Researcher: The target is the pentacotripeptide-repeat region of a PRORP domain-containing protein from malvids: MKAFEETNEELMDVGARNALLTALSRNGLLDVAMEVFERFRVRGRELNVVSWTSMIAGCSQNGKDIEALELFREMQSAGVKPNSVTIPCLLPACGNIAALVHGKAAHGFALRTGIIADVHVGSALVDMYAKCGRIHLSRLCFDRIPNKNSVCWNAIMGGYAMHVVYYLLAVRVA

The starting design is a 78-residue minibinder: MKKKKSKKERARSLKKAIAYRVVIKGIRDFRDLLREMKKDGGSEEEYKAIRKELKKEFMALLKKFPNDPELKEFIKEL

Predicted starting complex, target first:
Amino acid sequence: MKAFEETNEELMDVGARNALLTALSRNGLLDVAMEVFERFRVRGRELNVVSWTSMIAGCSQNGKDIEALELFREMQSAGVKPNSVTIPCLLPACGNIAALVHGKAAHGFALRTGIIADVHVGSALVDMYAKCGRIHLSRLCFDRIPNKNSVCWNAIMGGYAMHVVYYLLAVRVA
Amino acid sequence: MKKKKSKKERARSLKKAIAYRVVIKGIRDFRDLLREMKKDGGSEEEYKAIRKELKKEFMALLKKFPNDPELKEFIKEL
């Protein structure tokens, strides 16, 4: 049984591996997807930027924020370069747990690699800084988005709404 | 008879005053962003949705603190 399963895994290409990981993540089986992903890594199966980005997105969307941050670090250690799709998938995890240091690291990466110009990267930074309680940094990121769209406006407006509500609650407790 | 706030009570009062200033500035910045959004072609539906949720939060707080004149002003500035 184990030898048969290993042989079938060896016949999969990276596209088939990505499809399996995506199917598991979308059907509420993220923990299984993580186990399968780690098995592919241990066995030296090819995993590309889509493989890593999909797992980061799955973790981020399912409240596995620490896991998303760890996957991003491991992705880079494996020599797989994050891209303009990876960063917007990672940044919600930084915001959800107020991981400001990790969010600033992702921001610096985007600056160094030039992907900061992507409106989706800019919008994710706006949202992340707002969730970290840094409305000033959120506004600076927003102001620098060159071609603002509805996503970036929603991010900054939501950020200010959350900022206002947070301080209203502080008044209520006093 | 002297009425002097403790160090802890003075710290709480200062935090409350700072929080009120932050809320007022936040609402004004929100309205300024609205003006910019309309000029730059932002979606009025997204603004309306965000404004509606924010107003709902303020109205809930006003029920708990009905004699707070600053909450009434915050709602008006929305």
């Amino acid at each position: 049984m184990k030898a048969f399963e290993e042989t079938n895994e060896e016949l999969m290409d990276v596209g088939a591996r990505n499809a399996l990981l995506t199917a598991l993540s979308r059907n509420g089986l993220l923990d299984v997807a993580m186990e399968v992903f780690e098995r592919f890594r241990v066995r030296g199966r090819e995993l590309n930027v889509v493989s890593w980005t999909s797992m980061i997105a799955g973790c981020s969307q399912n409240g596995k924020d620490i896991e998303a941050l760890e996957l991003f670090r491991e992705m880079q250690s494996a020599g797989v370069k994050p891209n303009s799709v990876t960063i917007p998938c990672l940044l919600p995890a930084c915001g959800n747990i107020a991981a400001l240091v990790h969010g600033k690291a992702a921001h610096g990466f985007a600056l160094r690699t030039g992907i900061i110009a992507d409106v989706h990267v800019g919008s994710a930074l706006v949202d992340m800084y707002a969730k970290c309680g840094r409305i000033h940094l959120s506004r600076l990121c927003f102001d620098r988005i060159p071609n603002k769209n509805s996503v970036c406006w929603n991010a900054i407006m939501g950020g200010y709404a959350m900022h206002v509500v947070y301080y209203l609650l502080a008044v209520r407790v006093a | 008879m002297k009425k002097k706030k403790s160090k802890k009570e003075r710290a709480r009062s200062l935090k409350k005053a700072i929080a009120y200033r932050v809320v007022i500035k936040g609402i004004r910045d929100f309205r300024d962003l609205l003006r910019e959004m309309k000029k730059d072609g932002g979606s009025e539906e997204e603004y309306k949705a965000i404004r509606k949720e924010l107003k709902k939060e303020f109205m809930a707080l006003l029920k708990k603190f009905p004699n707070d004149p600053e909450l009434k002003e915050f709602i008006k500035e929305l």

Where do they meet?

Modeller: The binder's first two helices lie against a mostly helical, largely hydrophobic target surface that includes Trp153, Met157, Tyr160, Val164, Tyr167 and Leu168, along with charged Arg139. Residues numbered 139 and above are the target's; the others we discuss are the binder's. All structures and binding changes here are computed predictions, not observations.

Researcher: I'm tempted to drop the trial with Lys16 to His, Tyr47 to Leu and Leu61 to Ser. Would I miss a better binder?

Modeller: No, predicted binding is about the same, so the start remains our reference, the best design so far. His16 keeps Val171 but loses Ala174, Leu47 gives up Met157, and Ser61 only grazes Leu168, where leucine packed. New contacts, Phe30 with Ala161 and Phe58 with Val165, may compensate.

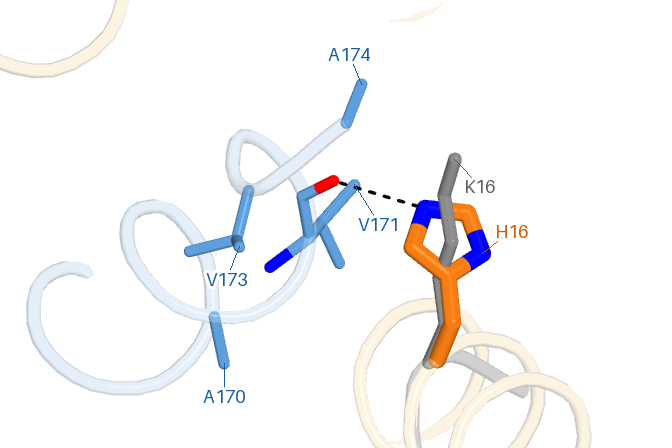
Lys16 to His near target Val171 and Ala174, with the old side chain gray, the new one orange and target residues blue. The close-ups each come from a single predicted structure, whose polar contacts are dashed; the text counts only contacts that most of the models share.

Researcher: Does binding get worse or better with Tyr20 to His, Glu46 to Gln and Phe58 to Ile?

Modeller: Worse, the prediction says. In the reference, Tyr20 touches Val171, Glu46 hydrogen-bonds to Ser150, and Phe58 covers Val164 and Leu168. The variant has no reliable placement. Shrinking two aromatic side chains may cost packing, but no substitution is isolated.

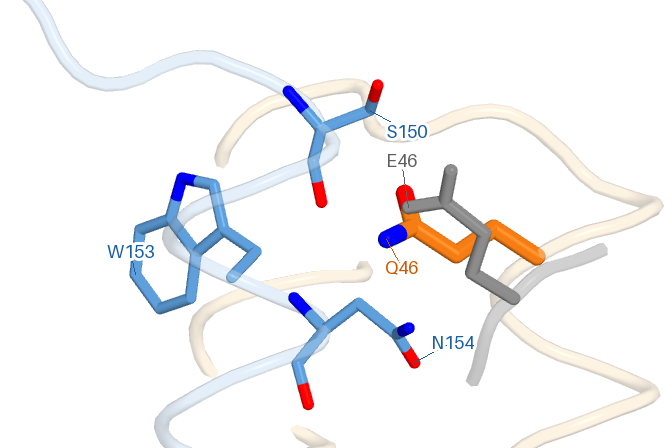
Glu46 to Gln, overlaid on the earlier pose, near target Ser150, Trp153 and Asn154.

Researcher: Will the target be bound less tightly after Glu36 to Trp?

Modeller: Yes, less tightly, as modelled. Glu36, on helix 1, forms a salt bridge with Arg139. Bulky, neutral tryptophan cannot pair charges, which plausibly explains the decline, though the variant's pose is uncertain.

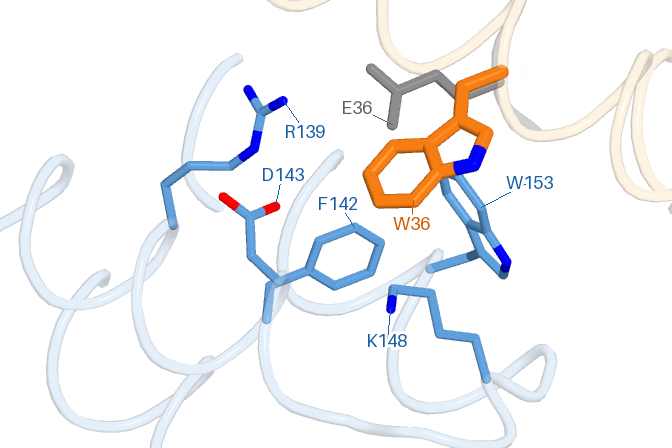
Glu36 to Trp near target Arg139, Phe142 and Trp153.

Researcher: Does the binder bind better with Asp29 to Ile?

Modeller: Yes, it is predicted to, and this becomes the reference. Both side chains rest against Tyr160 from helix 1, but a branched hydrocarbon probably suits that ring better than a carboxylate, which prefers water. Elsewhere, Phe30 gains Ala161 and Tyr47 hydrogen-bonds to Asn154, while Leu33 loses Arg139 and Ile156, and Glu46 loses its hydrogen bond.

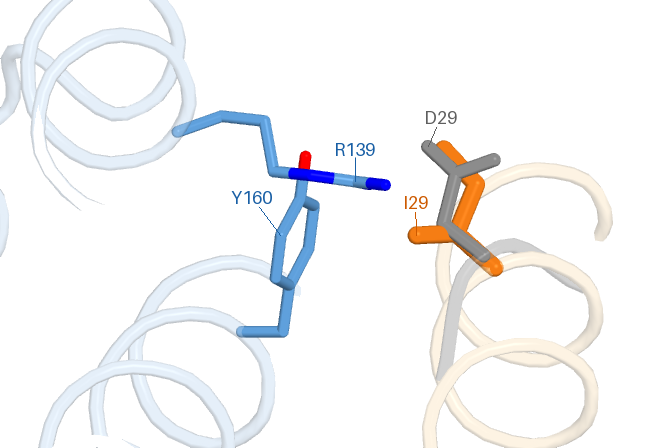
Asp29 to Ile near target Arg139 and Tyr160.

Researcher: Assume Gly26 to Leu is introduced. Is binding predicted to drop?

Modeller: Yes, sharply. Gly26, on helix 1, only brushes Val164. Leucine adds considerable bulk, which this reference may be unable to accommodate, but there is no dependable pose to confirm crowding.

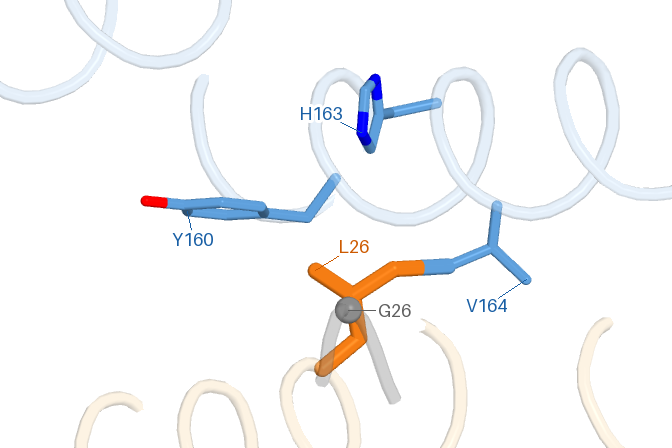
Gly26 to Leu near target Tyr160, His163 and Val164.

Researcher: My colleague thinks Lys16 to Arg, Phe30 to Trp and Tyr47 to Phe give poorer binding than the reference. Is that true?

Modeller: Yes, the prediction agrees. Arg16 keeps Ala174. Trp30 retains Met157 and Tyr160 and hydrogen-bonds to the Met157 backbone, but loses Ala161. Phe47 adds Trp153 to its packing, yet lacks the hydroxyl that bonded to Asn154. Either loss could outweigh the gains.

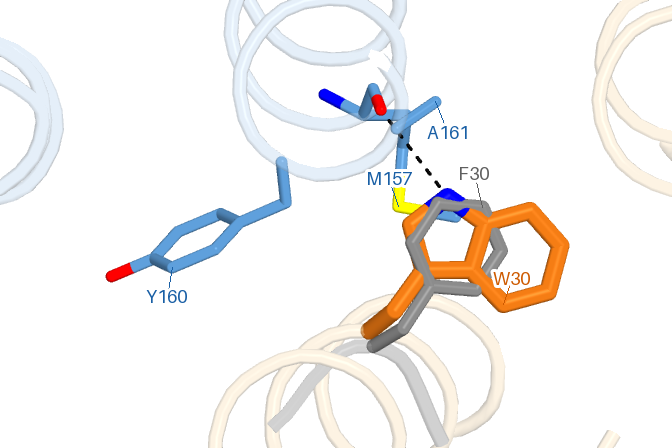
Phe30 to Trp near target Met157, Tyr160 and Ala161.

Researcher: Would dropping Lys64 to Glu from the panel mean missing a better binder?

Modeller: No, drop it; predicted binding declines steeply. Lys64, on helix 2, has no lasting target contact, and the variant cannot be placed reliably. The contacts don't explain the cost of this charge reversal.

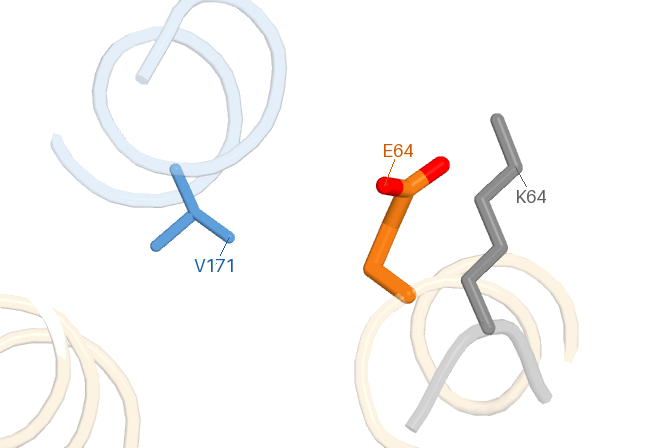
Lys64 to Glu, overlaid on the earlier pose, with target Val171.

Researcher: Is binding worse or better with Glu57 to Arg?

Modeller: Far worse, by prediction. Glu57, also on helix 2, merely skims Leu168, and the variant's pose is unresolved. So slight a contact explains little, though another positive charge might disturb this lysine-rich helix.

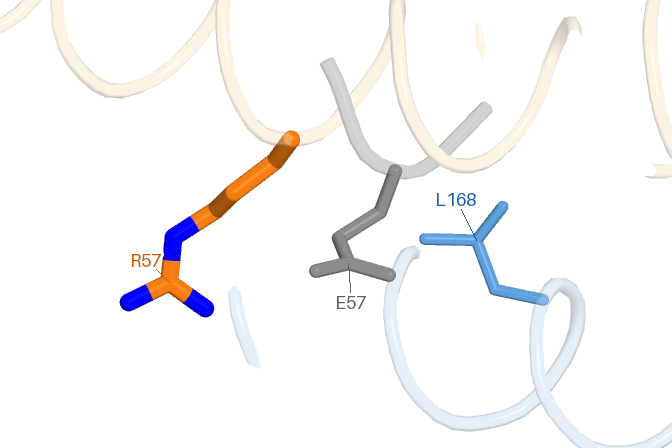
Glu57 to Arg, overlaid on the earlier pose, with target Leu168.

Researcher: Will the target be held less tightly after Val23 to Gly, Ile27 to Gly and Glu36 to Asn?

Modeller: Yes, the modelled hold is much weaker, with no trustworthy pose. In the reference, Val23 sits against Tyr167 and Leu168, Ile27 grazes Val164, and Glu36 pairs with Arg139 and touches Trp153. The glycines remove hydrophobic surface and may loosen helix 1, while asparagine removes the charge. Any of these could contribute.

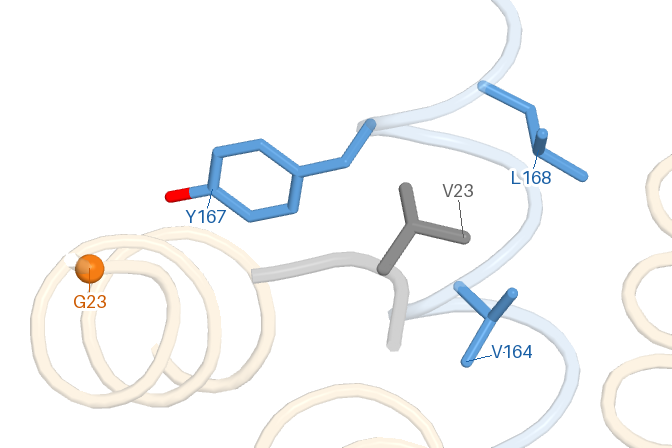
Val23 to Gly, overlaid on the earlier pose, near target Val164, Tyr167 and Leu168.

Researcher: Does it bind better with Val22 to Thr, Leu54 to His and Phe58 to Met?

Modeller: Yes, computed binding improves, and all three join the reference. The pose shifts. Thr22 keeps Tyr167 and adds His163. On helix 2, His54 leaves Val164 to touch Met157 and hydrogen-bond to Asn154, replacing Tyr47's bond there, while Met58 trades Leu168 for Val164. Glu46 regains Ser150, and Phe30 loses Tyr160 and Ala161. Histidine may suit a spot where polar and hydrophobic residues adjoin, but the credit belongs to the set.

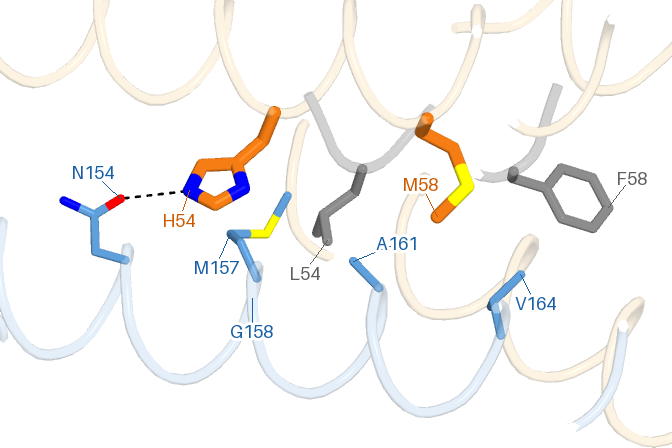
Leu54 to His and Phe58 to Met near target Asn154, Met157 and Val164, with the earlier binder overlaid on the variant's pose.

Researcher: Assume Ala11 to Lys, Gly26 to Leu and Leu61 to Ile are introduced. Is binding predicted to drop?

Modeller: No, it's predicted to rise, and this becomes the reference. Where glycine made only glancing contact, Leu26 nestles against Tyr160, His163 and Val164 and reaches Tyr167. Ile61 keeps Val165 but loses Leu168, and position 11 has no steady contact either way.

Leucine at 26 was very costly alone in the earlier reference. The shifted pose may have made room for it, or its companion substitutions may help; this trial cannot separate those explanations.

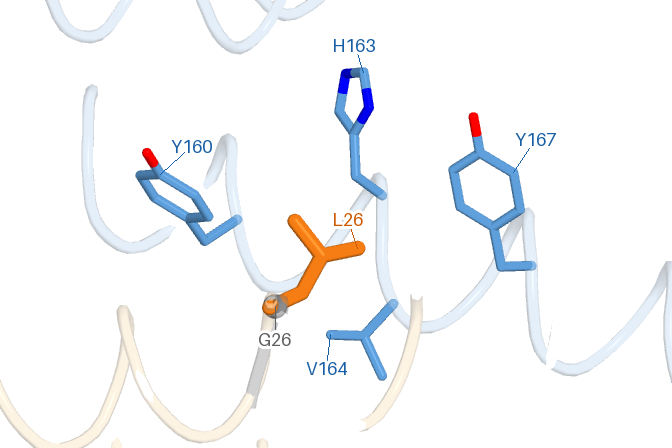
Gly26 to Leu near target Tyr160, His163, Val164 and Tyr167.

Researcher: My colleague expects poorer binding with Glu36 to Gln, Met37 to Phe and Glu53 to Lys. Do you agree?

Modeller: Yes, predicted binding is poorer. Gln36 keeps Trp153 but loses the Arg139 salt bridge. Phe37 meets Trp153 as methionine did, and position 53, previously without steady contact, grazes Asn154. Glu46 and Tyr47 also lose packing against Ser150, and Tyr47 against Trp153, so the salt bridge need not be the cause.

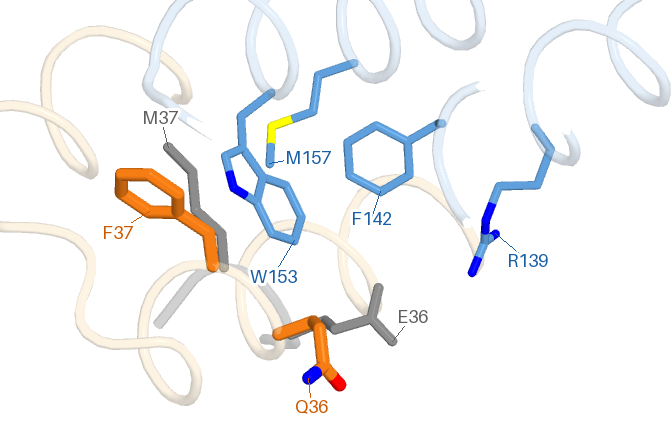
Glu36 to Gln and Met37 to Phe near target Arg139, Phe142, Trp153 and Met157.

Researcher: I'm tempted to drop Glu46 to Ala. Would I miss a better binder?

Modeller: No, expected binding is about the same, and the reference stays. Alanine gives up the hydrogen bond and packing with Ser150, while Met37 gains Met157. That hydrogen bond may be worth little, since water can satisfy both partners.

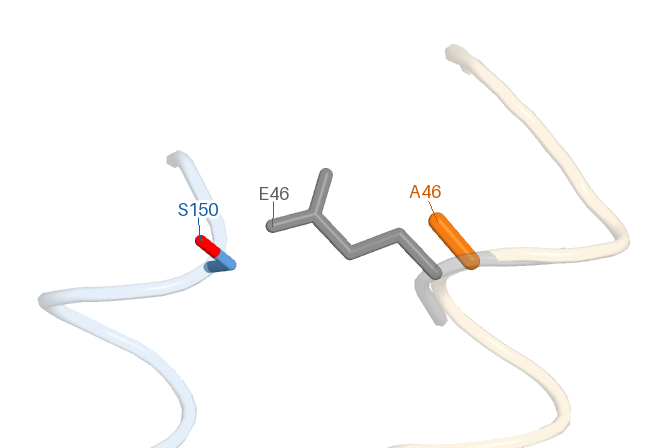
Glu46 to Ala near target Ser150.

Researcher: Does binding get worse or better with Ile29 to Val, Glu36 to Leu and Leu71 to Phe?

Modeller: Much worse, as computed, and no pose is convincing. Valine shortens the side chain that meets Tyr160, leucine cannot form the Arg139 salt bridge, and phenylalanine enlarges a helix 3 residue that only skims Leu168. The lost charge fits earlier trials, but isn't isolated here.

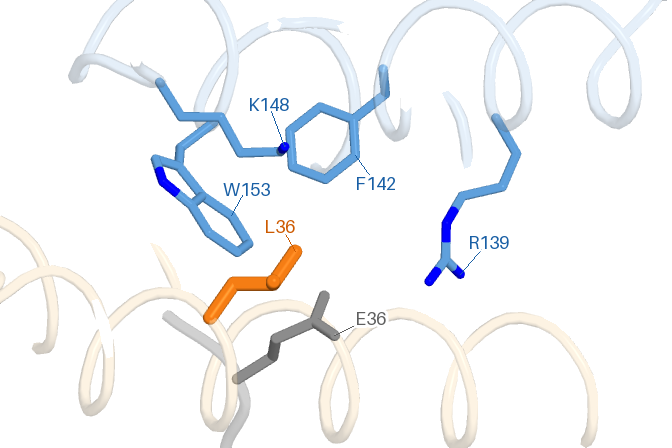
Glu36 to Leu, overlaid on the earlier pose, near target Arg139, Phe142 and Trp153.

Researcher: Will the target be bound less tightly after Phe30 to Leu, Glu36 to Ala and Phe65 to Met?

Modeller: Yes, less tightly, according to the prediction. Leu30 keeps Met157 and adds Tyr160 and Ala161, but Ala36 loses Arg139. Met65, in a loop, keeps Leu168 and loses Arg172, and Met58 comes away from Ala161 and Val164. The added packing apparently fails to cover these losses.

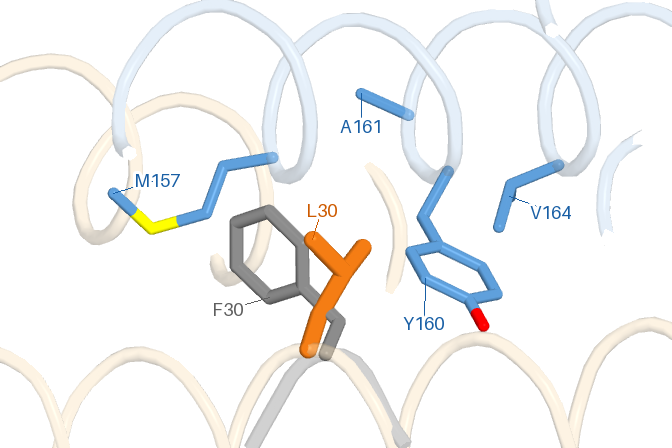
Phe30 to Leu near target Met157, Tyr160 and Ala161.

Researcher: Does the binder bind better with Met37 to Phe alone?

Modeller: No, predicted binding is worse. Both side chains touch Trp153, but Glu46 and Tyr47 again lose packing against Ser150, and Tyr47 against Trp153, despite gains further along helix 2. The rigid ring may displace neighbours that flexible methionine accommodates.

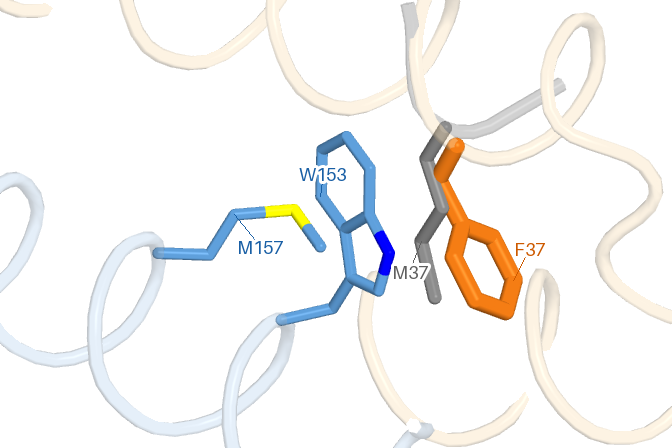
Met37 to Phe near target Trp153 and Met157.

Researcher: Which design is best overall?

Modeller: The one carrying Ala11 to Lys, Val22 to Thr, Gly26 to Leu, Asp29 to Ile, Leu54 to His, Phe58 to Met and Leu61 to Ile. It is predicted to bind far better than the start, with a confidently modelled interface: MKKKKSKKERKRSLKKAIAYRTVIKLIRIFRDLLREMKKDGGSEEEYKAIRKEHKKEMMAILKKFPNDPELKEFIKEL

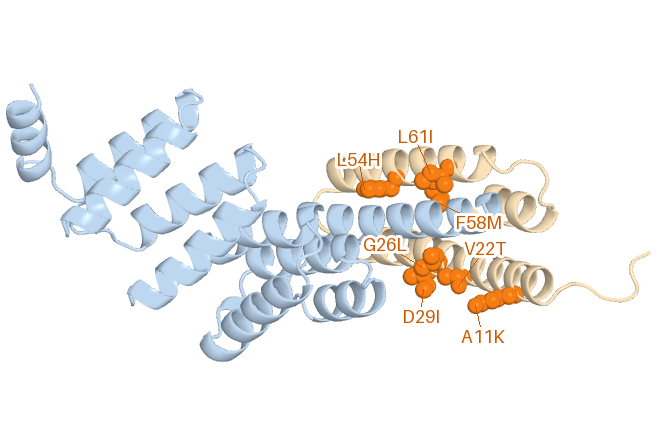
The final complex, with the target pale blue, the binder pale orange and side chains that differ from the start as orange spheres.

Researcher: What does this target want from a binder?

Modeller: The predictions favor a hydrophobic face on helix 1: Val23 against Tyr167 and Leu168, Ile29 against Tyr160, and Phe30, Leu33 and Met37 across the Trp153 and Met157 patch. Only Ile29 is shown to help on its own. Leu26 fills the space between Tyr160 and Tyr167, but depends on its context. Glu36 supplies a negative charge for Arg139, and every variant replacing it fares worse, though most carry other substitutions too.

On helix 2, they favor a hydrogen-bonding partner for Asn154, here His54, with hydrophobic Met58 and Ile61 against Val164 and Val165. Glu46's bond to Ser150 appears dispensable. They argue against phenylalanine at 37, against stripping helix 1's side chains back to glycine while removing the charge at 36, and against charge reversals at 57 or 64, even though those two positions had little or no target contact.